# Nanobody variants against pyridoxamine 5'-phosphate oxidase

The target is pyridoxamine 5'-phosphate oxidase.

Target sequence: MANSTIRQADILLRECTVMQVATLDIDTGFPNIVSLTPLKSHRSLKEILFYTDRDTTTIHNVLEKPVVAVYCFNELHHSSLLLRAKAVVLTAEEALPSFTENLNSFQKSLQYDRPVIIRCNPLTVKIRYNNDIEFSKLNEI

Starting nanobody, numbered sequentially along the chain: QLQLVESGGGLVQAGGSMRLSCAASRTIGNLLVGWHRQAPGKQRELVAKILAVLTVYADSVKGRFTISRDNTKNTVYLQMNSLKVEDTAVYYCAAININTDEEYWGQGTQVTVSS

This is the structural model for those sequences.
Amino acid sequence: MANSTIRQADILLRECTVMQVATLDIDTGFPNIVSLTPLKSHRSLKEILFYTDRDTTTIHNVLEKPVVAVYCFNELHHSSLLLRAKAVVLTAEEALPSFTENLNSFQKSLQYDRPVIIRCNPLTVKIRYNNDIEFSKLNEI
Amino acid sequence: QLQLVESGGGLVQAGGSMRLSCAASRTIGNLLVGWHRQAPGKQRELVAKILAVLTVYADSVKGRFTISRDNTKNTVYLQMNSLKVEDTAVYYCAAININTDEEYWGQGTQVTVSS
Repeated sequence: MANSTIRQADILLRECTVMQVATLDIDTGFPNIVSLTPLKSHRSLKEILFYTDRDTTTIHNVLEKPVVAVYCFNELHHSSLLLRAKAVVLTAEEALPSFTENLNSFQKSLQYDRPVIIRCNPLTVKIRYNNDIEFSKLNEI
Repeated sequence: QLQLVESGGGLVQAGGSMRLSCAASRTIGNLLVGWHRQAPGKQRELVAKILAVLTVYADSVKGRFTISRDNTKNTVYLQMNSLKVEDTAVYYCAAININTDEEYWGQGTQVTVSS
């Protein structure tokens, strides 16, 4: 059962080319949610690398509270994936020495002034598909 | 195989508006879809592209053009406002599977902006 959930979650995750990432804004007490793109080479239940700009509310929030929620909805299959993850902000060089080779054509066009990577290590996953809801902890490998 | 069919092009006066459509033969789901244009004697250039809710525009069209998608119709639109003579070009729809890098291109539609 847990292996089936993890396998299905991995399948759903690999189809998510844009994900909604929620952070905590401790200064205002409100959540912050943005759409971010993962690197295609690092999109797994063990690790997701998000490409973004350093001068954003998202980065500020992660630096103050290093946890995120990651959500993706698949309209075709009416399915969704929710991750709770620890997060670390890395320079592109720290995360991936040749990360520009790992950018997709959309990411290459973003032209961020101060590109950074958010490395997310998921701790839990919840999926919905076929009207079922399944949950798993991800530290069981 | 994915097929893309552009429509909505034609002749329009400068300052006018026009809406292009790109109909896909199957779901556009997580594909990167965009519009490119090629004026006579010039290289093809990006106009706008959309990935889910995220958009990118060429500087020359920001504030005047809007790309959008309707997943229920497998269609991507380019709303072009405040058209200028320099917007005259053949406009091509393109889709890219960003996981496989597979590219698909339409045949193009002519847009002519008269002064």

All structures and binding changes are computational predictions, and none is confirmed by experiment.

## 1. p.Val53Arg

The starting nanobody is the initial reference. This design replaces its CDR2 residue Val53, which grazes target Ser35, with arginine. Compared with the reference, it shows a predicted loss of affinity and is set aside. No reliable pose emerges, but a long, charged side chain may be hard to accommodate beside this target strand.

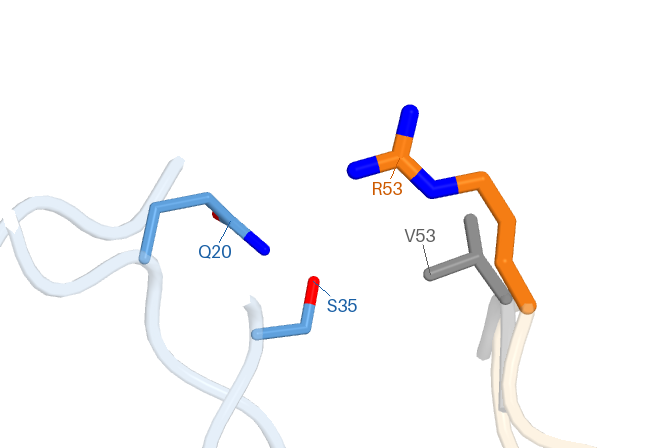
p.Val53Arg near target Gln20 and Ser35, with the old side chain gray, the new one orange and target residues blue. Throughout, dashed lines are the polar contacts of just the one model drawn; the text follows the consensus of the predictions, so the two can differ.

## 2. p.Leu54Ile

Binder Leu54 in CDR2, which rests against target Val18, Ser35 and Phe106, becomes isoleucine. Predicted affinity goes down, and leucine stays. The new contacts are uncertain. Isoleucine matches leucine in size and hydrophobicity, so its branching closer to the backbone probably fits less well.

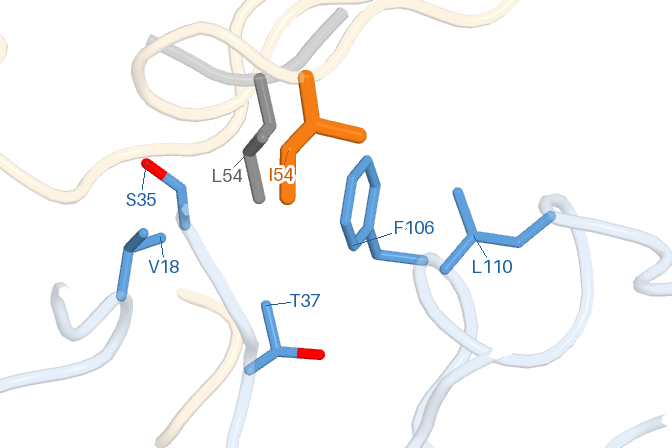
p.Leu54Ile with target Val18, Ser35, Thr37, Phe106 and Leu110.

## 3. p.Leu54Asn

Asparagine replaces the same leucine over target Val18, Ser35 and Phe106. Against the reference, modelled binding is weaker, and the substitution is dropped. The variant cannot be placed with confidence, but a polar amide likely makes a poor partner for this largely nonpolar patch.

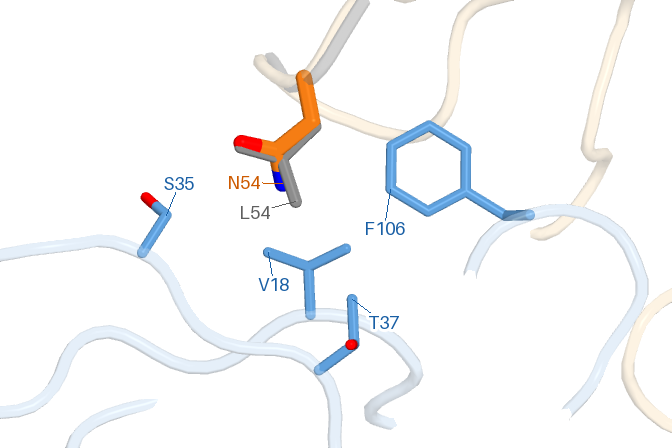
p.Leu54Asn laid onto the reference pose, with target Val18, Ser35, Thr37 and Phe106.

## 4. p.Gly29Ile

Binder Gly29 in CDR1, which has no consistent target contact, becomes isoleucine. The substitution shifts predicted binding favorably, and this design becomes the reference. Ile29 lies against target loop residues Glu75 and Leu76, while binder Asn30 loses its packing with target Thr17. The added nonpolar contact probably outweighs that loss.

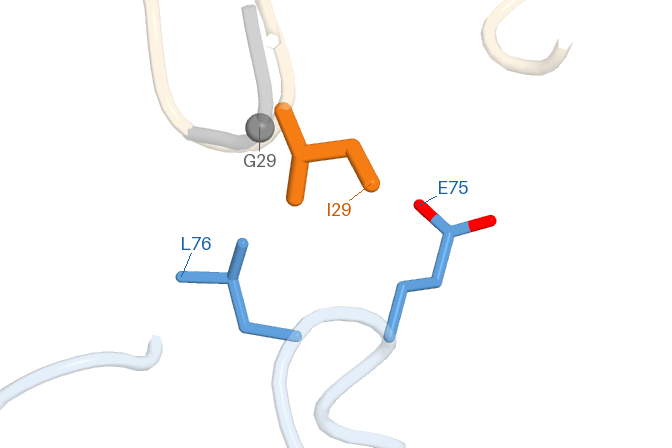
p.Gly29Ile with target Glu75 and Leu76.

## 5. p.Leu51Thr

Threonine replaces binder Leu51, a CDR2 residue in contact with target Val18 and Phe106. Compared with the reference, this design shows a large predicted loss of affinity and is discarded. Its pose is unresolved. The shorter, partly polar side chain may leave both hydrophobic target residues poorly covered.

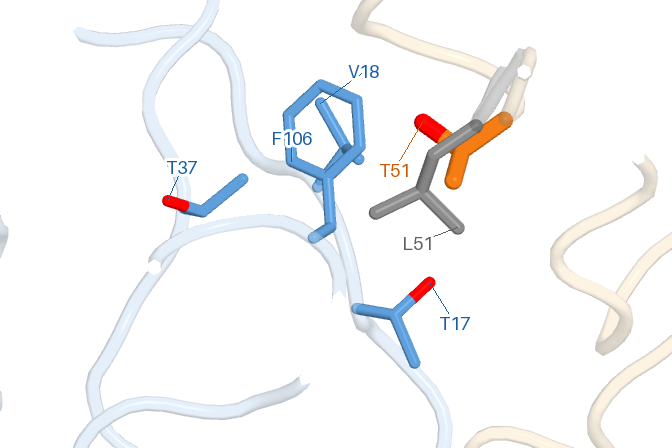
p.Leu51Thr laid onto the reference pose, with target Thr17, Val18, Thr37 and Phe106.

## 6. p.Leu51Phe

Binder Leu51, seated on target Val18 and Phe106, now becomes phenylalanine. Predicted affinity falls sharply, so the reference stands. No dependable contacts can be assigned. Hydrophobicity alone appears insufficient here, and the rigid ring may be too bulky for the space leucine fills.

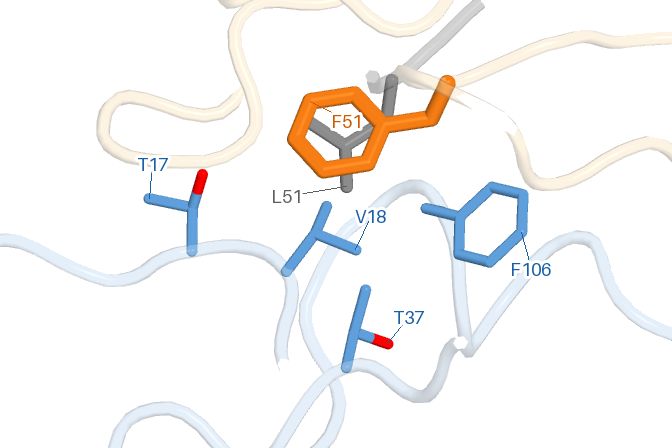
p.Leu51Phe with target Thr17, Val18, Thr37 and Phe106.

## 7. p.Val53Arg with Ile29 present

Arginine again replaces binder Val53, which brushes target Ser35, this time in the reference carrying Ile29. Against that reference, computed binding is far weaker, and valine is retained. The pose is again uncertain. The two results suggest that even a position with little contact can be sensitive to added bulk or charge.

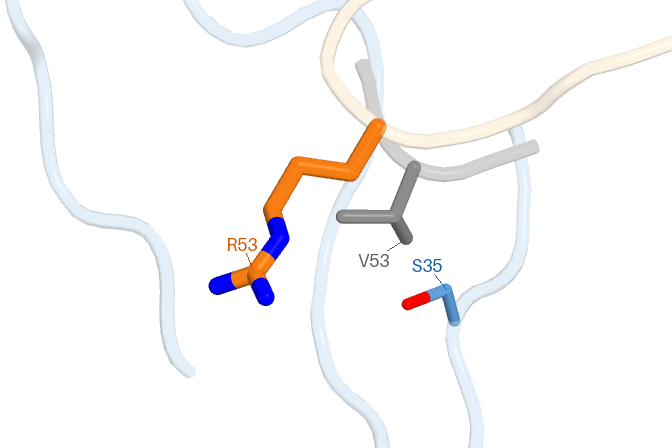
p.Val53Arg with target Ser35.

## 8. p.Leu32Trp

Binder Leu32 in CDR1, which leans on target helix residues Ser105 and Phe106, becomes tryptophan. The substitution causes a large unfavorable shift in predicted binding and is not kept. There is no trustworthy model of the complex, but the much larger indole may crowd the helix.

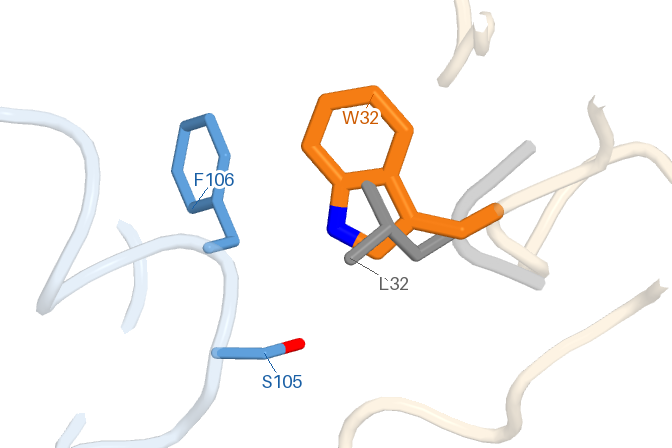
p.Leu32Trp with target Ser105 and Phe106.

## 9. p.Ile96Val

Binder Ile96 in CDR3, in marginal contact with target Ser105, is shortened to valine. The design shows essentially no predicted change in affinity, and the reference keeps isoleucine. Val96 makes the same faint contact, so the missing methyl group probably contributes little.

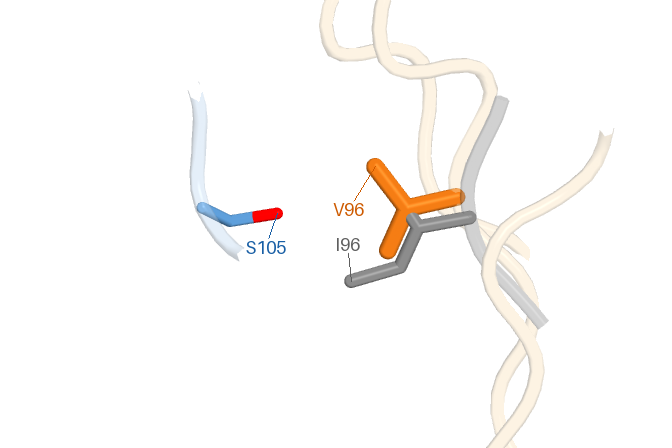
p.Ile96Val with target Ser105.

## 10. p.Ile29Asn

Asparagine replaces binder Ile29, which lies against target Glu75 and Leu76. Predicted affinity goes down, and Ile29 remains. Although the new contacts cannot be established, isoleucine outperforms both glycine and asparagine, suggesting that this loop rewards nonpolar bulk.

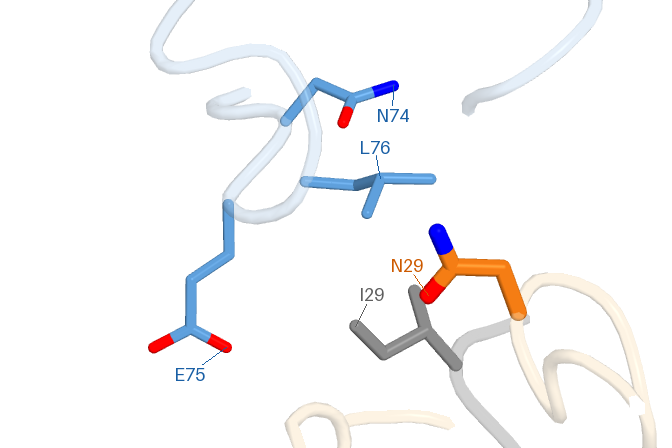
p.Ile29Asn with target Asn74, Glu75 and Leu76.

## 11. p.Lys49Asn

Binder Lys49 in CDR2, which hydrogen-bonds to the backbone of target Ser105, becomes asparagine. Modelled binding is stronger, and the design, carrying Ile29 and Asn49, becomes the reference.

Asn49 only skims target Phe106 and Ser109, while binder Val56 gains contact with target Leu110. A shorter, neutral side chain may let CDR2 settle against the helix and avoid the cost of partly burying a charge, which could repay the lost hydrogen bond.

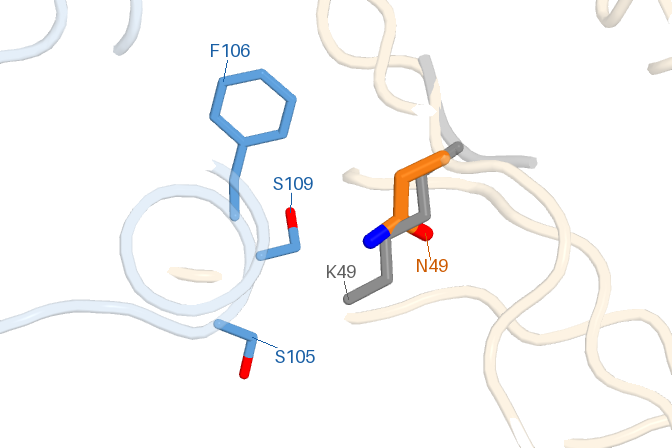
p.Lys49Asn with target Ser105, Phe106 and Ser109.

## 12. p.Leu51Ile

Isoleucine takes the place of binder Leu51 against target Val18 and Phe106. The substitution shifts predicted binding unfavorably and is dropped. Ile51 meets the same target residues, so the contacts do not explain the loss. Together with the threonine and phenylalanine designs, this points to a preference for leucine's particular shape.

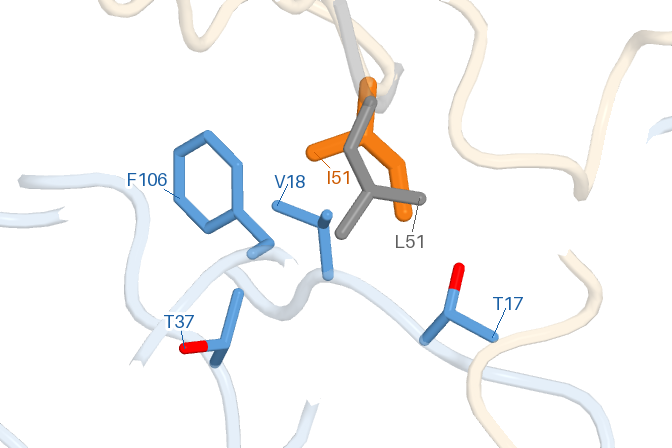
p.Leu51Ile with target Thr17, Val18, Thr37 and Phe106.

## 13. p.Ile98Leu

Binder Ile98 in CDR3, which contacts target loop residues Thr17 and Asn104, becomes leucine. The design shows a predicted gain in affinity, and Leu98 joins Ile29 and Asn49 in the reference.

Leu98 keeps the packing with target Asn104 but loses that with Thr17, and binder Asn49 now rests against target Phe106. The altered branching may allow better seating on the helix, though the contacts give no clear cause.

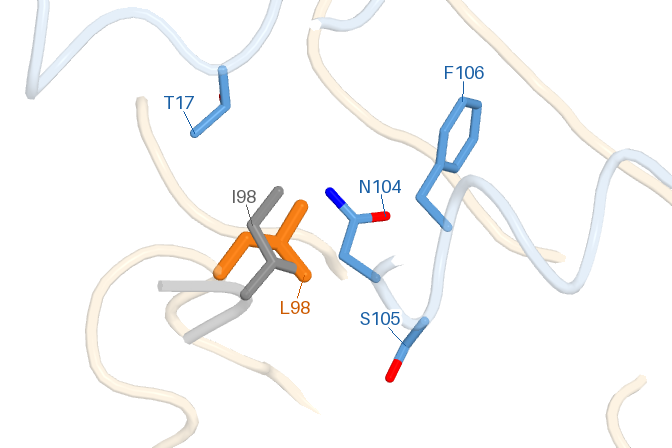
p.Ile98Leu with target Thr17, Asn104, Ser105 and Phe106.

## 14. p.Asn30Gly

Binder Asn30 in CDR1, which sits against target Leu76 in the reference, becomes glycine. Predicted affinity stays about the same, and asparagine is retained. Gly30 loses that contact and only grazes target Thr17, implying that the asparagine side chain adds little overall.

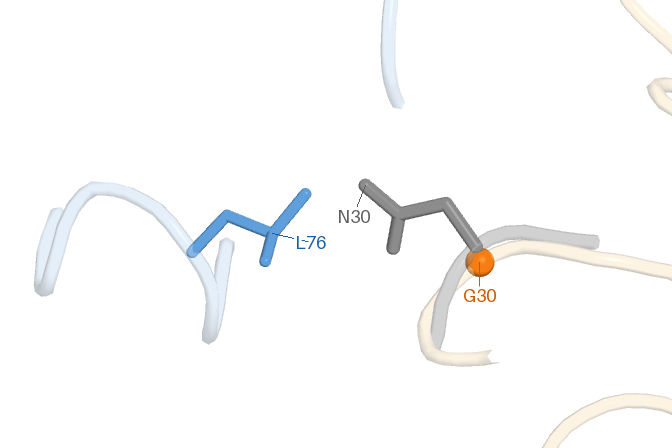
p.Asn30Gly with target Leu76.

## 15. p.Leu98Tyr

Tyrosine replaces binder Leu98, which contacts target Asn104. Against the reference, computed binding is weaker, and leucine stays.

Tyr98 lies against target Thr17 and Asn104. It hydrogen-bonds to target Gln107 and the Pro38 backbone, and through its own backbone to Asn104. Binder Asp101 also gains packing with target Asn104 and hydrogen bonds to the side chain and backbone of target Ser105. These additions do not explain the loss. Fitting the ring and stripping water from polar groups may cost more than the new bonds return.

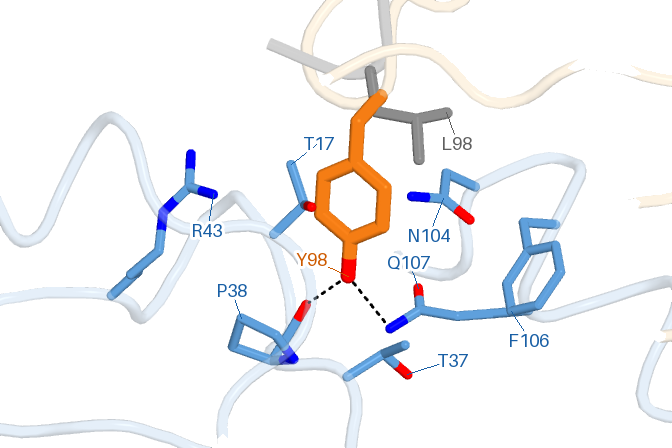
p.Leu98Tyr with target Thr17, Thr37, Pro38, Arg43, Asn104, Phe106 and Gln107.

## Final design and target preferences

The best design in the series combines p.Gly29Ile, p.Lys49Asn and p.Ile98Leu. It is predicted to bind far better than the starting nanobody, and its interface is modelled with confidence.

Final sequence: QLQLVESGGGLVQAGGSMRLSCAASRTIINLLVGWHRQAPGKQRELVANILAVLTVYADSVKGRFTISRDNTKNTVYLQMNSLKVEDTAVYYCAAINLNTDEEYWGQGTQVTVSS

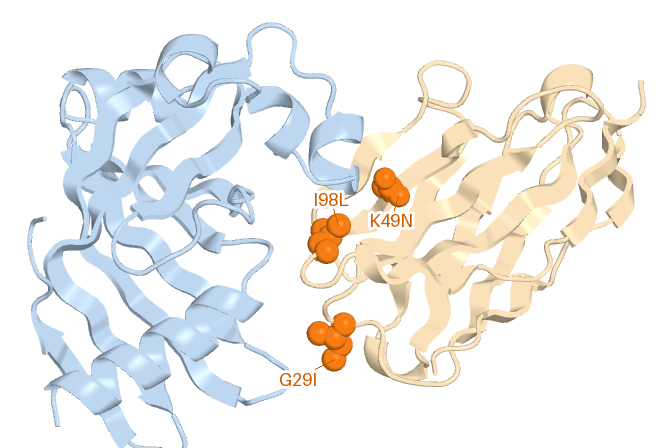
The final complex, with the target pale blue, the binder pale orange and side chains that differ from the start as orange spheres.

The predictions favor a closely fitted aliphatic surface around target Val18 and Phe106. Binder Leu51 and Leu54 span both residues, Ala52 covers Val18, and Leu32 and Val56 meet the helix bearing Phe106. Leucine is preferred over every alternative tried at binder positions 32, 51 and 54. Beside the helix, neutral asparagine is favored over lysine at position 49.

Around this core, the models favor binder Ile29 against target Glu75 and Leu76, and binder Leu98 against target Asn104. Binder Asn99 hydrogen-bonds to target Arg43 and, through its own backbone, to target Lys40, which also forms a salt bridge with binder Asp101. No substitution tests the importance of these polar contacts. Valine at binder position 96 and glycine at 30 are tolerated without predicted benefit.

The predictions argue against aromatic bulk at binder positions 32, 51 and 98, small polar residues at 29, 51 and 54, isoleucine at 51 and 54, and arginine at 53. In this series, side-chain fit appears to be a better guide to predicted affinity than added hydrogen bonds.